Client: What is the target, and where does the binder sit?

Consultant: It is a bacterial protein containing the N-terminal cofactor-binding domain of a thiamine pyrophosphate enzyme. The site is mostly helical, bordered by strands and loops.

Client: The target sequence is MVEKILDALNAHNINMATGVPDGWIVPIINGLSNDDRFDYIAAAREEECFGIAAGIAMSGKRVLVVMQNSGFLNSVGAYTTLCQKYQTPFVCLIAHRGGINDANGYDPNKYRSFEAITRGMNLFVHETTWETIATDIPKAMARSEGAGEPSFVTLTDRPAS

The starting binder, a 92-residue minibinder, is MKRIREVVEELFKDGSPEQRELVELLLDLIEEEIEIKEEQEEDDDDDDDDEKEELKEKFEEALEKLAELSADNIKEGAGVYLLFSFFESKVS

Backbone model:
């Protein structure tokens, strides 16, 4: 599963990534960190990811950003200032926690706030699955480059065990 | 380079003279890195590896100073991360 995702990223020249870990996306982060085809830049805080992503995008390279939904909520200011204002293309993979499928904690406020805020910001948000993510991320990257703005891809369930 | 220079200068437009001097130094170091990489692609000269390492050390030192001066400003802090990641992506 993770190897298929990594192969798809590499095939589409998405060789740089940054993020903050979450239990659902840790397998992807570990895969990126342990594979010489990729340069994963761990961030201490989610707002740092958007500065990192903007710099990579301006250099002409593709980047995958990974974080939890609450991490995006904490970083809206950095996102609007850096990524939205300067129209930097990239894909942000979101662990969309707090919904009905989150076994560790049902937190509808976090879930609904992400939905409301991203809708209010007119962001491109596409729900993906673990079965289609290897196709959905490259498609979102192409959309992001065509539109001149980031694309968001959300996972609403944990990886299969 | 033209786009990143414009963006970074805008992010630091209200910065101190020291901050703006560091920004110009960092941008010049990025341009130098790009020139070294272009030379390396045209010939296979191992001397460029030592030059790249020295340039990276200069970049990191200047960036660290800028980060300290920019710690309390959201726009300037964002500029620091942007400069860092742009340089890292060109080195790779």
């Amino acid at each position: 599963m993770v190897e298929k995702i990594l192969d798809a990223l590499n095939a589409h020249n998405i060789n740089m990534a940054t993020g903050v870990p979450d239990g659902w996306i840790v397998p992807i982060i570990n895969g990126l960190s342990n594979d010489d085809r990729f340069d994963y830049i761990a961030a201490a805080r989610e707002e740092e990811c958007f500065g990192i992503a903007a710099g990579i995008a301006m250099s002409g390279k593709r980047v995958l950003v990974v974080m939890q939904n609450s991490g995006f909520l904490n970083s809206v200011g950095a996102y609007t200032t850096l990524c939205q204002k300067y129209q930097t293309p990239f894909v942000c993979l979101i662990a969309h926690r707090g919904g009905i499928n989150d076994a560790n904690g049902y937190d509808p406020n976090k879930y609904r706030s992400f939905e409301a805020i991203t809708r209010g910001m007119n962001l491109f948000v596409h729900e993906t699955t673990w079965e289609t993510i290897a196709t959905d991320i490259p498609k979102a990257m192409a959309r992001s480059e065509g539109a001149g703005e980031p694309s968001f891809v959300t996972l609403t369930d944990r990886p299969a065990s | 380079m033209k786009r990143i220079r414009e963006v970074v200068e805008e992010l630091f437009k209200d910065g101190s003279p020291e901050q703006r001097e560091l920004v110009e130094l960092l941008l010049d170091l990025i341009e130098e890195e790009i020139e070294i990489k272009e030379e390396q692609e045209e010939d296979d000269d191992d001397d460029d590896d030592d030059e790249k390492e020295e340039l990276k050390e200069k970049f990191e030192e200047a960036l660290e100073k800028l980060a300290e001066l920019s710690a309390d400003n959201i726009k300037e802090g964002a500029g620091v991360y942007l400069l860092f990641s742009f340089f890292e992506s060109k080195v790779s």

Consultant: Its fourth helix makes most of the contacts, helped by the first. All structures and binding outcomes here are computed, with no experiment behind them.

Client: Binder Y81 hydrogen-bonds to target E48 and lies against G51 and I52, while binder F86 covers target G55, M58 and S59. Are Y81->N and F86->Y likely to harm binding?

Consultant: No, they are predicted to be strongly beneficial, and this variant becomes the current lead. N81 keeps G51 and I52 but loses E48; Y86 covers the same patch as before. A smaller residue may fit better at 81, but neither mutation can be credited alone.

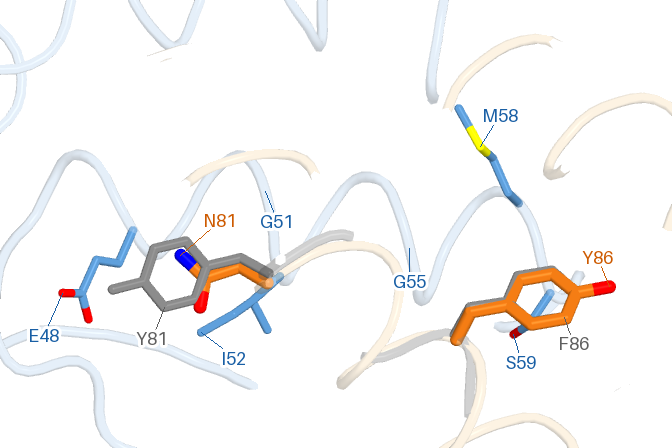
Binder Y81->N and F86->Y near target E48, G51, I52, G55, M58 and S59, with old side chains gray, new ones orange and target residues blue. Only one of the repeated predictions is pictured each time, with dashes for its possible hydrogen bonds; the discussion ignores those that don't recur across predictions.

Client: Binder F84 touches target I41, and binder Y86 covers that G55 patch. Do F84->Y and Y86->P make the binder stickier?

Consultant: No, far less sticky in the prediction, with no reliable placement. Proline removes the ring and probably disrupts the helix, though F84->Y may contribute.

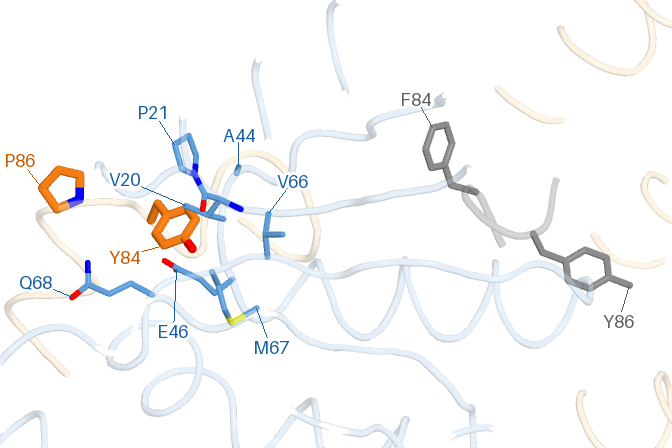
Binder F84->Y and Y86->P overlaid on the earlier pose, with target V20, P21, A44 and E46.

Client: Binder R3 hydrogen-bonds to the backbone of target Y86, and binder S85 to that of target I52 and I56. Is binding worse or better with R3->K and S85->T?

Consultant: Predicted to be worse. The binder shifts and those bonds disappear, with K3 meeting target M16 and D39, and T85 meeting E48 and I52. Threonine's extra methyl may crowd the target helix, or lysine may poorly replace arginine.

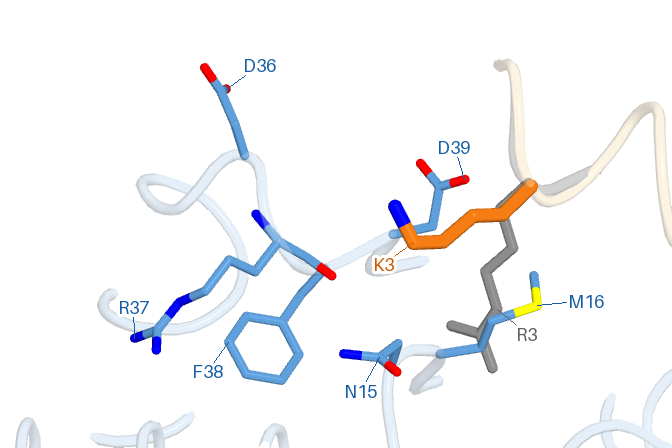
Binder R3->K near target M16 and D39, with the old binder overlaid on the new pose.

Client: Binder E10 grazes target K85 and Y86, and binder N81 rests on target G51 and I52. What is the outcome of E10->I with N81->H?

Consultant: A large predicted reduction, leaving the pose uncertain. Histidine may fit poorly there, or losing the acid near K85 may matter.

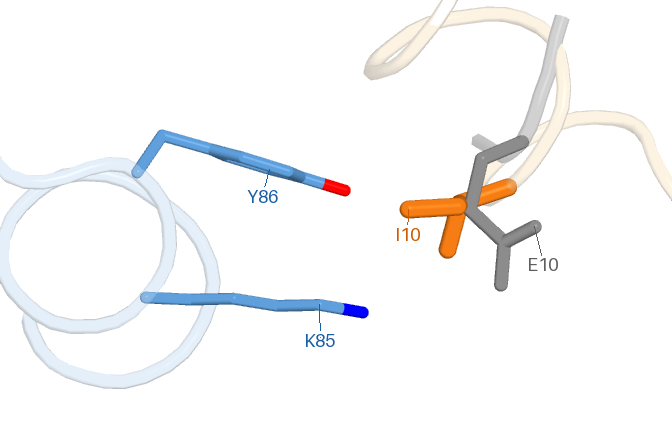
Binder E10->I overlaid on the earlier pose, beside target K85 and Y86.

Client: Is N81->T alone, at that same G51 and I52 contact, likely to be harmful?

Consultant: Yes, likely harmful. Threonine keeps both neighbors, but binder F84 loses target I41, binder S85 no longer nestles against target I56, and binder K37 approaches the similarly charged target K61. Branching near the backbone may disturb how the helix sits.

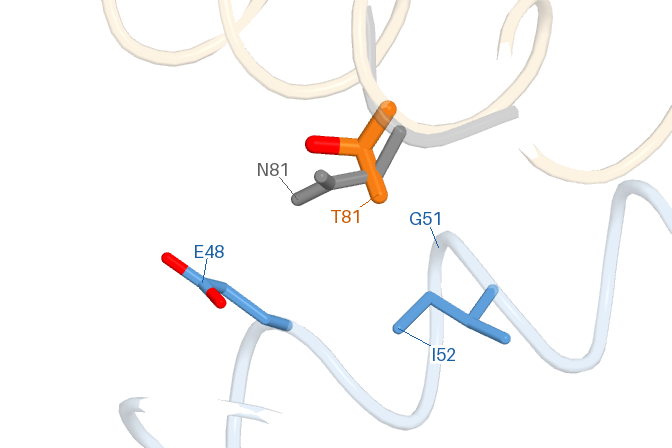
Binder N81->T beside target E48, G51 and I52.

Client: Binder Y86 lies across target G55, M58 and S59. Does Y86->Q make it stickier?

Consultant: No, the model makes it far less sticky. The binder adopts another pose, where Q86 only brushes target I41. The ring's broad face probably anchors the helix in a way a flexible amide cannot.

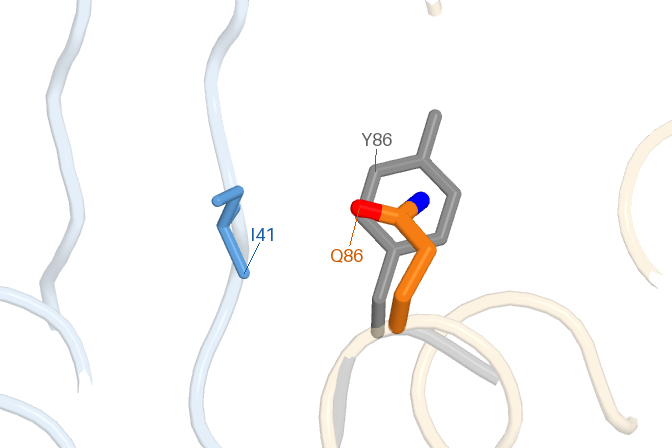
Binder Y86->Q near target I41, with the old binder overlaid on the new pose.

Client: Binder S89 touches target M16 and I56, and hydrogen-bonds to S59 and, through the backbone, K61. Is binding worse or better with S89->A?

Consultant: Better, by prediction, so the mutation joins the current lead. A89 retains M16, I56 and K61, although both it and binder K90 lose their hydrogen bonds to target S59. Alanine probably suits these greasy neighbors, and it favors helix formation.

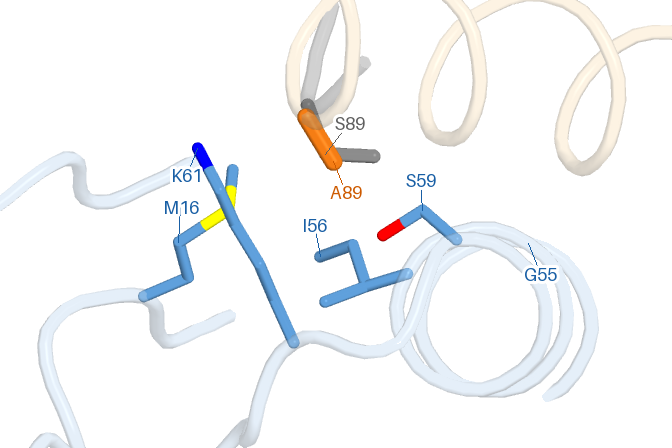
Binder S89->A among target M16, I56, S59 and K61.

Client: Binder D44, in a loop, has no lasting target contact, and binder A78 touches target L82. What comes of D44->G with A78->L?

Consultant: A predicted improvement, and both are carried forward. G44 stays out of contact, while L78 reaches target A78. Binder K75, N81 and L82 pick up target T81, E48 and L82 respectively, as binder L11 loses target L82. Leucine filling nonpolar space is the likelier cause, though it is not isolated.

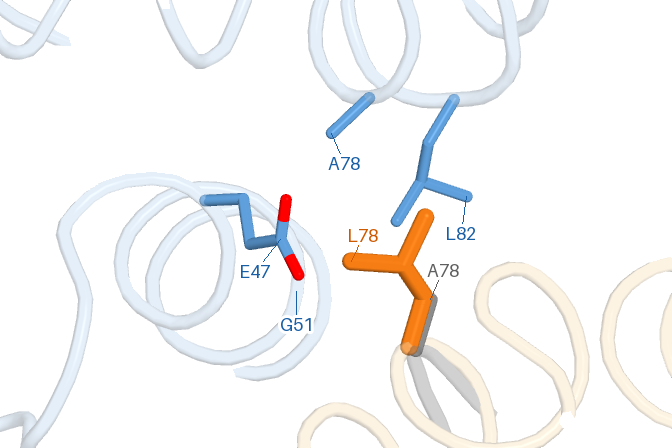
Binder A78->L near target E47, G51, A78 and L82.

Client: Binder N81 now touches target E48, G51 and I52. Is N81->T likely to hurt in this setting?

Consultant: Yes, it is again expected to hurt. Threonine keeps E48 and G51 but loses I52, which suggests that shape matters here as well as size.

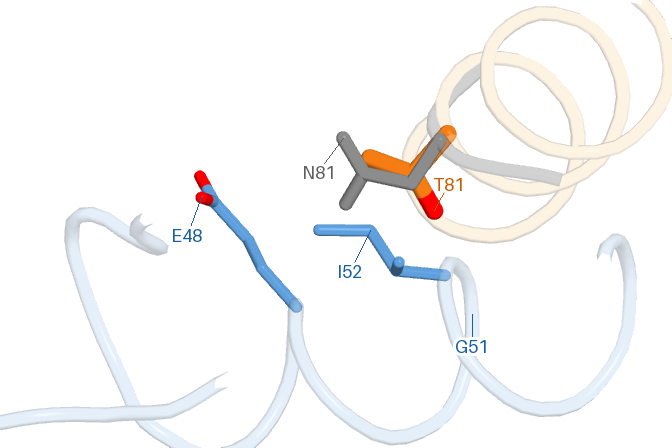
Binder N81->T in the current lead, beside target E48, G51 and I52.

Client: Binder L82 contacts target A54, G55, M58 and L82, while binder S85 bonds to the backbone of target I52 and I56. Do L82->T and S85->G make it stickier?

Consultant: No, about equally sticky as modelled, so the current lead stays. T82 touches target G55 and hydrogen-bonds to the G51 backbone, while G85 makes only faint contact. That bond, and binder I4 meeting target M58, may offset the losses.

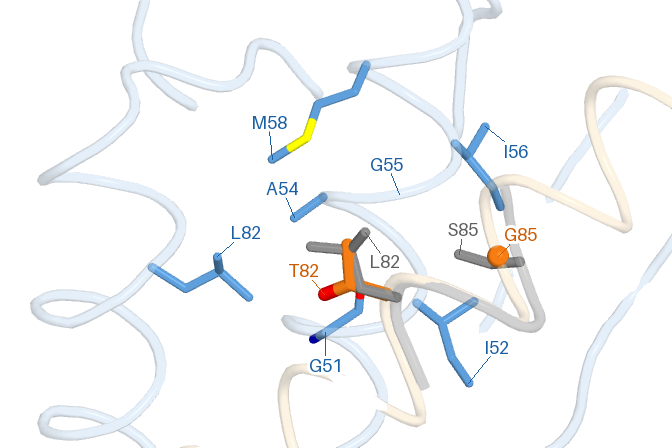
Binder L82->T and S85->G near target G51, I52, A54, G55, I56 and M58.

Client: Binder L78 leans on target A78. Is binding worse or better with L78->R?

Consultant: Worse, according to the prediction. Arginine keeps that contact, forms a salt bridge with target E47 and hydrogen-bonds to target T81. However, binder K75 loses target T81 and binder N81 loses target E48. The new bonds may not repay the cost of partly burying a charge.

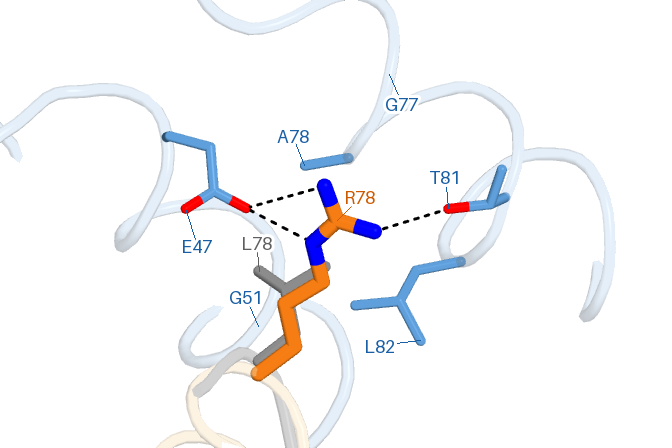
Binder L78->R near target E47, A78, T81 and L82.

Client: Binder I74 skims target E47, and binder S85 has its bonds to target I52 and I56. What is the outcome of I74->M with S85->G?

Consultant: No meaningful predicted shift, and neither is kept. M74 reaches target G77 and T81, and binder L78 gains target T81 and L82, perhaps compensating for the serine's lost bonds.

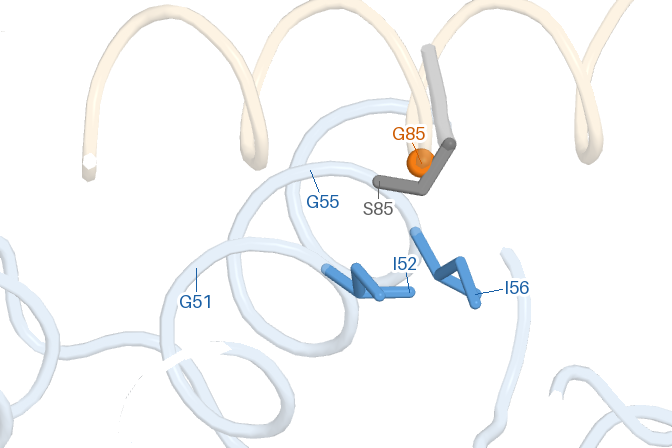
Binder S85->G facing target G51, I52, G55 and I56.

Client: With binder L78 on target A78 and binder Y86 on target G55, M58 and S59, are L78->F and Y86->D likely to be harmful?

Consultant: Yes, severely in the prediction, and no dependable pose emerges. Aspartate replaces the ring with a charge on a largely nonpolar patch, which could suffice, so phenylalanine's own effect is unknown.

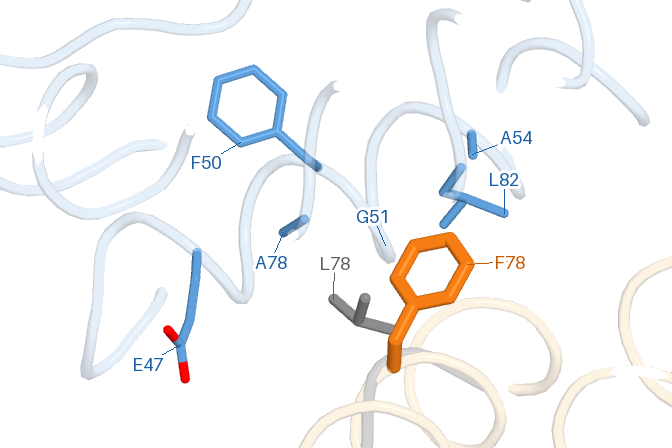
Binder L78->F overlaid on the earlier pose, near target F50, A54, A78 and L82.

Client: Binder E88 sits against target D39, acid beside acid, and binder Y86 holds its usual patch. Do Y86->W and E88->A make it stickier?

Consultant: No, it is computed to be less sticky. W86 still covers target G55, M58 and S59, while A88 loses touch with the target. Tryptophan may be too bulky, but the contacts do not settle the cause.

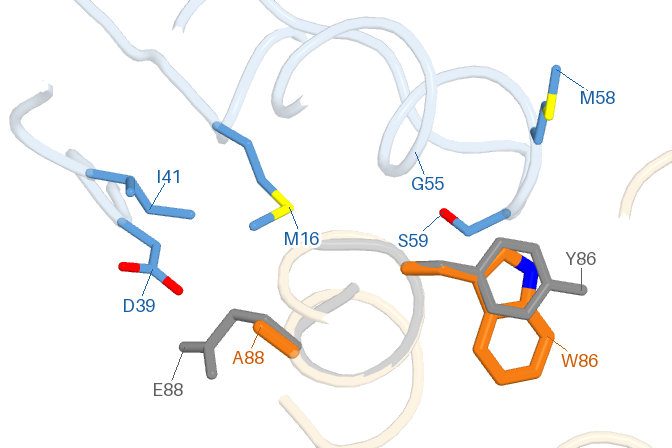
Binder Y86->W and E88->A near target D39, G55, M58 and S59.

Client: Binder E88 faces target D39, and binder K90 in the current lead hydrogen-bonds to the target S59 backbone. Is binding worse or better with E88->R and K90->E?

Consultant: Neither; predicted binding is essentially unchanged, and the current lead stands. R88 forms a salt bridge with D39 and touches target I41, while E90 hardly reaches S59. Gain and loss may cancel.

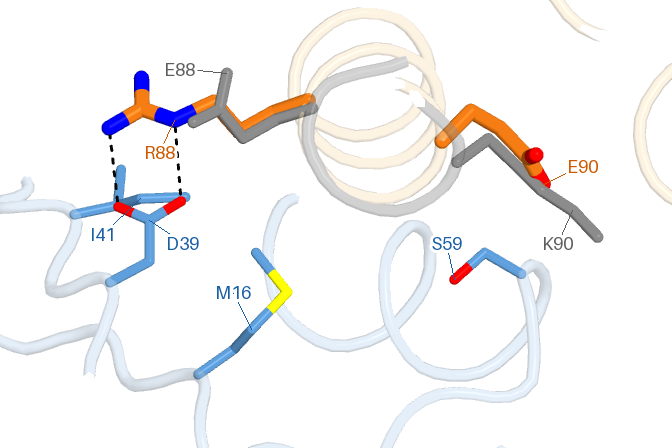
Binder E88->R and K90->E near target M16, D39, I41 and S59.

Client: Which design comes out best overall?

Consultant: The one carrying D44->G, A78->L, Y81->N, F86->Y and S89->A. It has a confidently modelled interface and far better predicted binding than the start.

Its sequence is MKRIREVVEELFKDGSPEQRELVELLLDLIEEEIEIKEEQEEDGDDDDDDEKEELKEKFEEALEKLAELSADNIKEGLGVNLLFSYFEAKVS

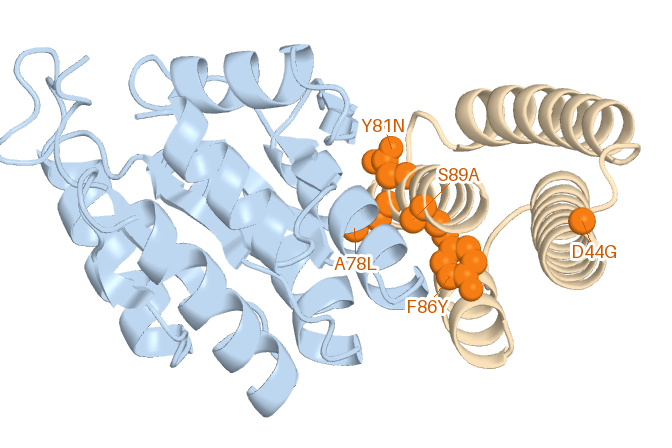
The final complex, with the target pale blue, the binder pale orange and side chains differing from the start as orange spheres.

Client: So what does this target want from a binder?

Consultant: The predictions favor an intact helix lying along target G51 to S59. At binder position 86, they favor an aromatic ring over target G55, M58 and S59, with tyrosine the best supported. They also favor asparagine at binder 81 against target G51 and I52, alanine at binder 89 beside target M16 and I56, and leucine at binder 78 against target A78.

Binder L82 and S85 sit centrally, yet smaller residues are tolerated there in the pairings tried. Avoid glutamine at 86, threonine at 81 and arginine at 78, and probably proline or aspartate at 86. Close fit appears to count for more than added salt bridges, since neither variant that gains one improves predicted binding.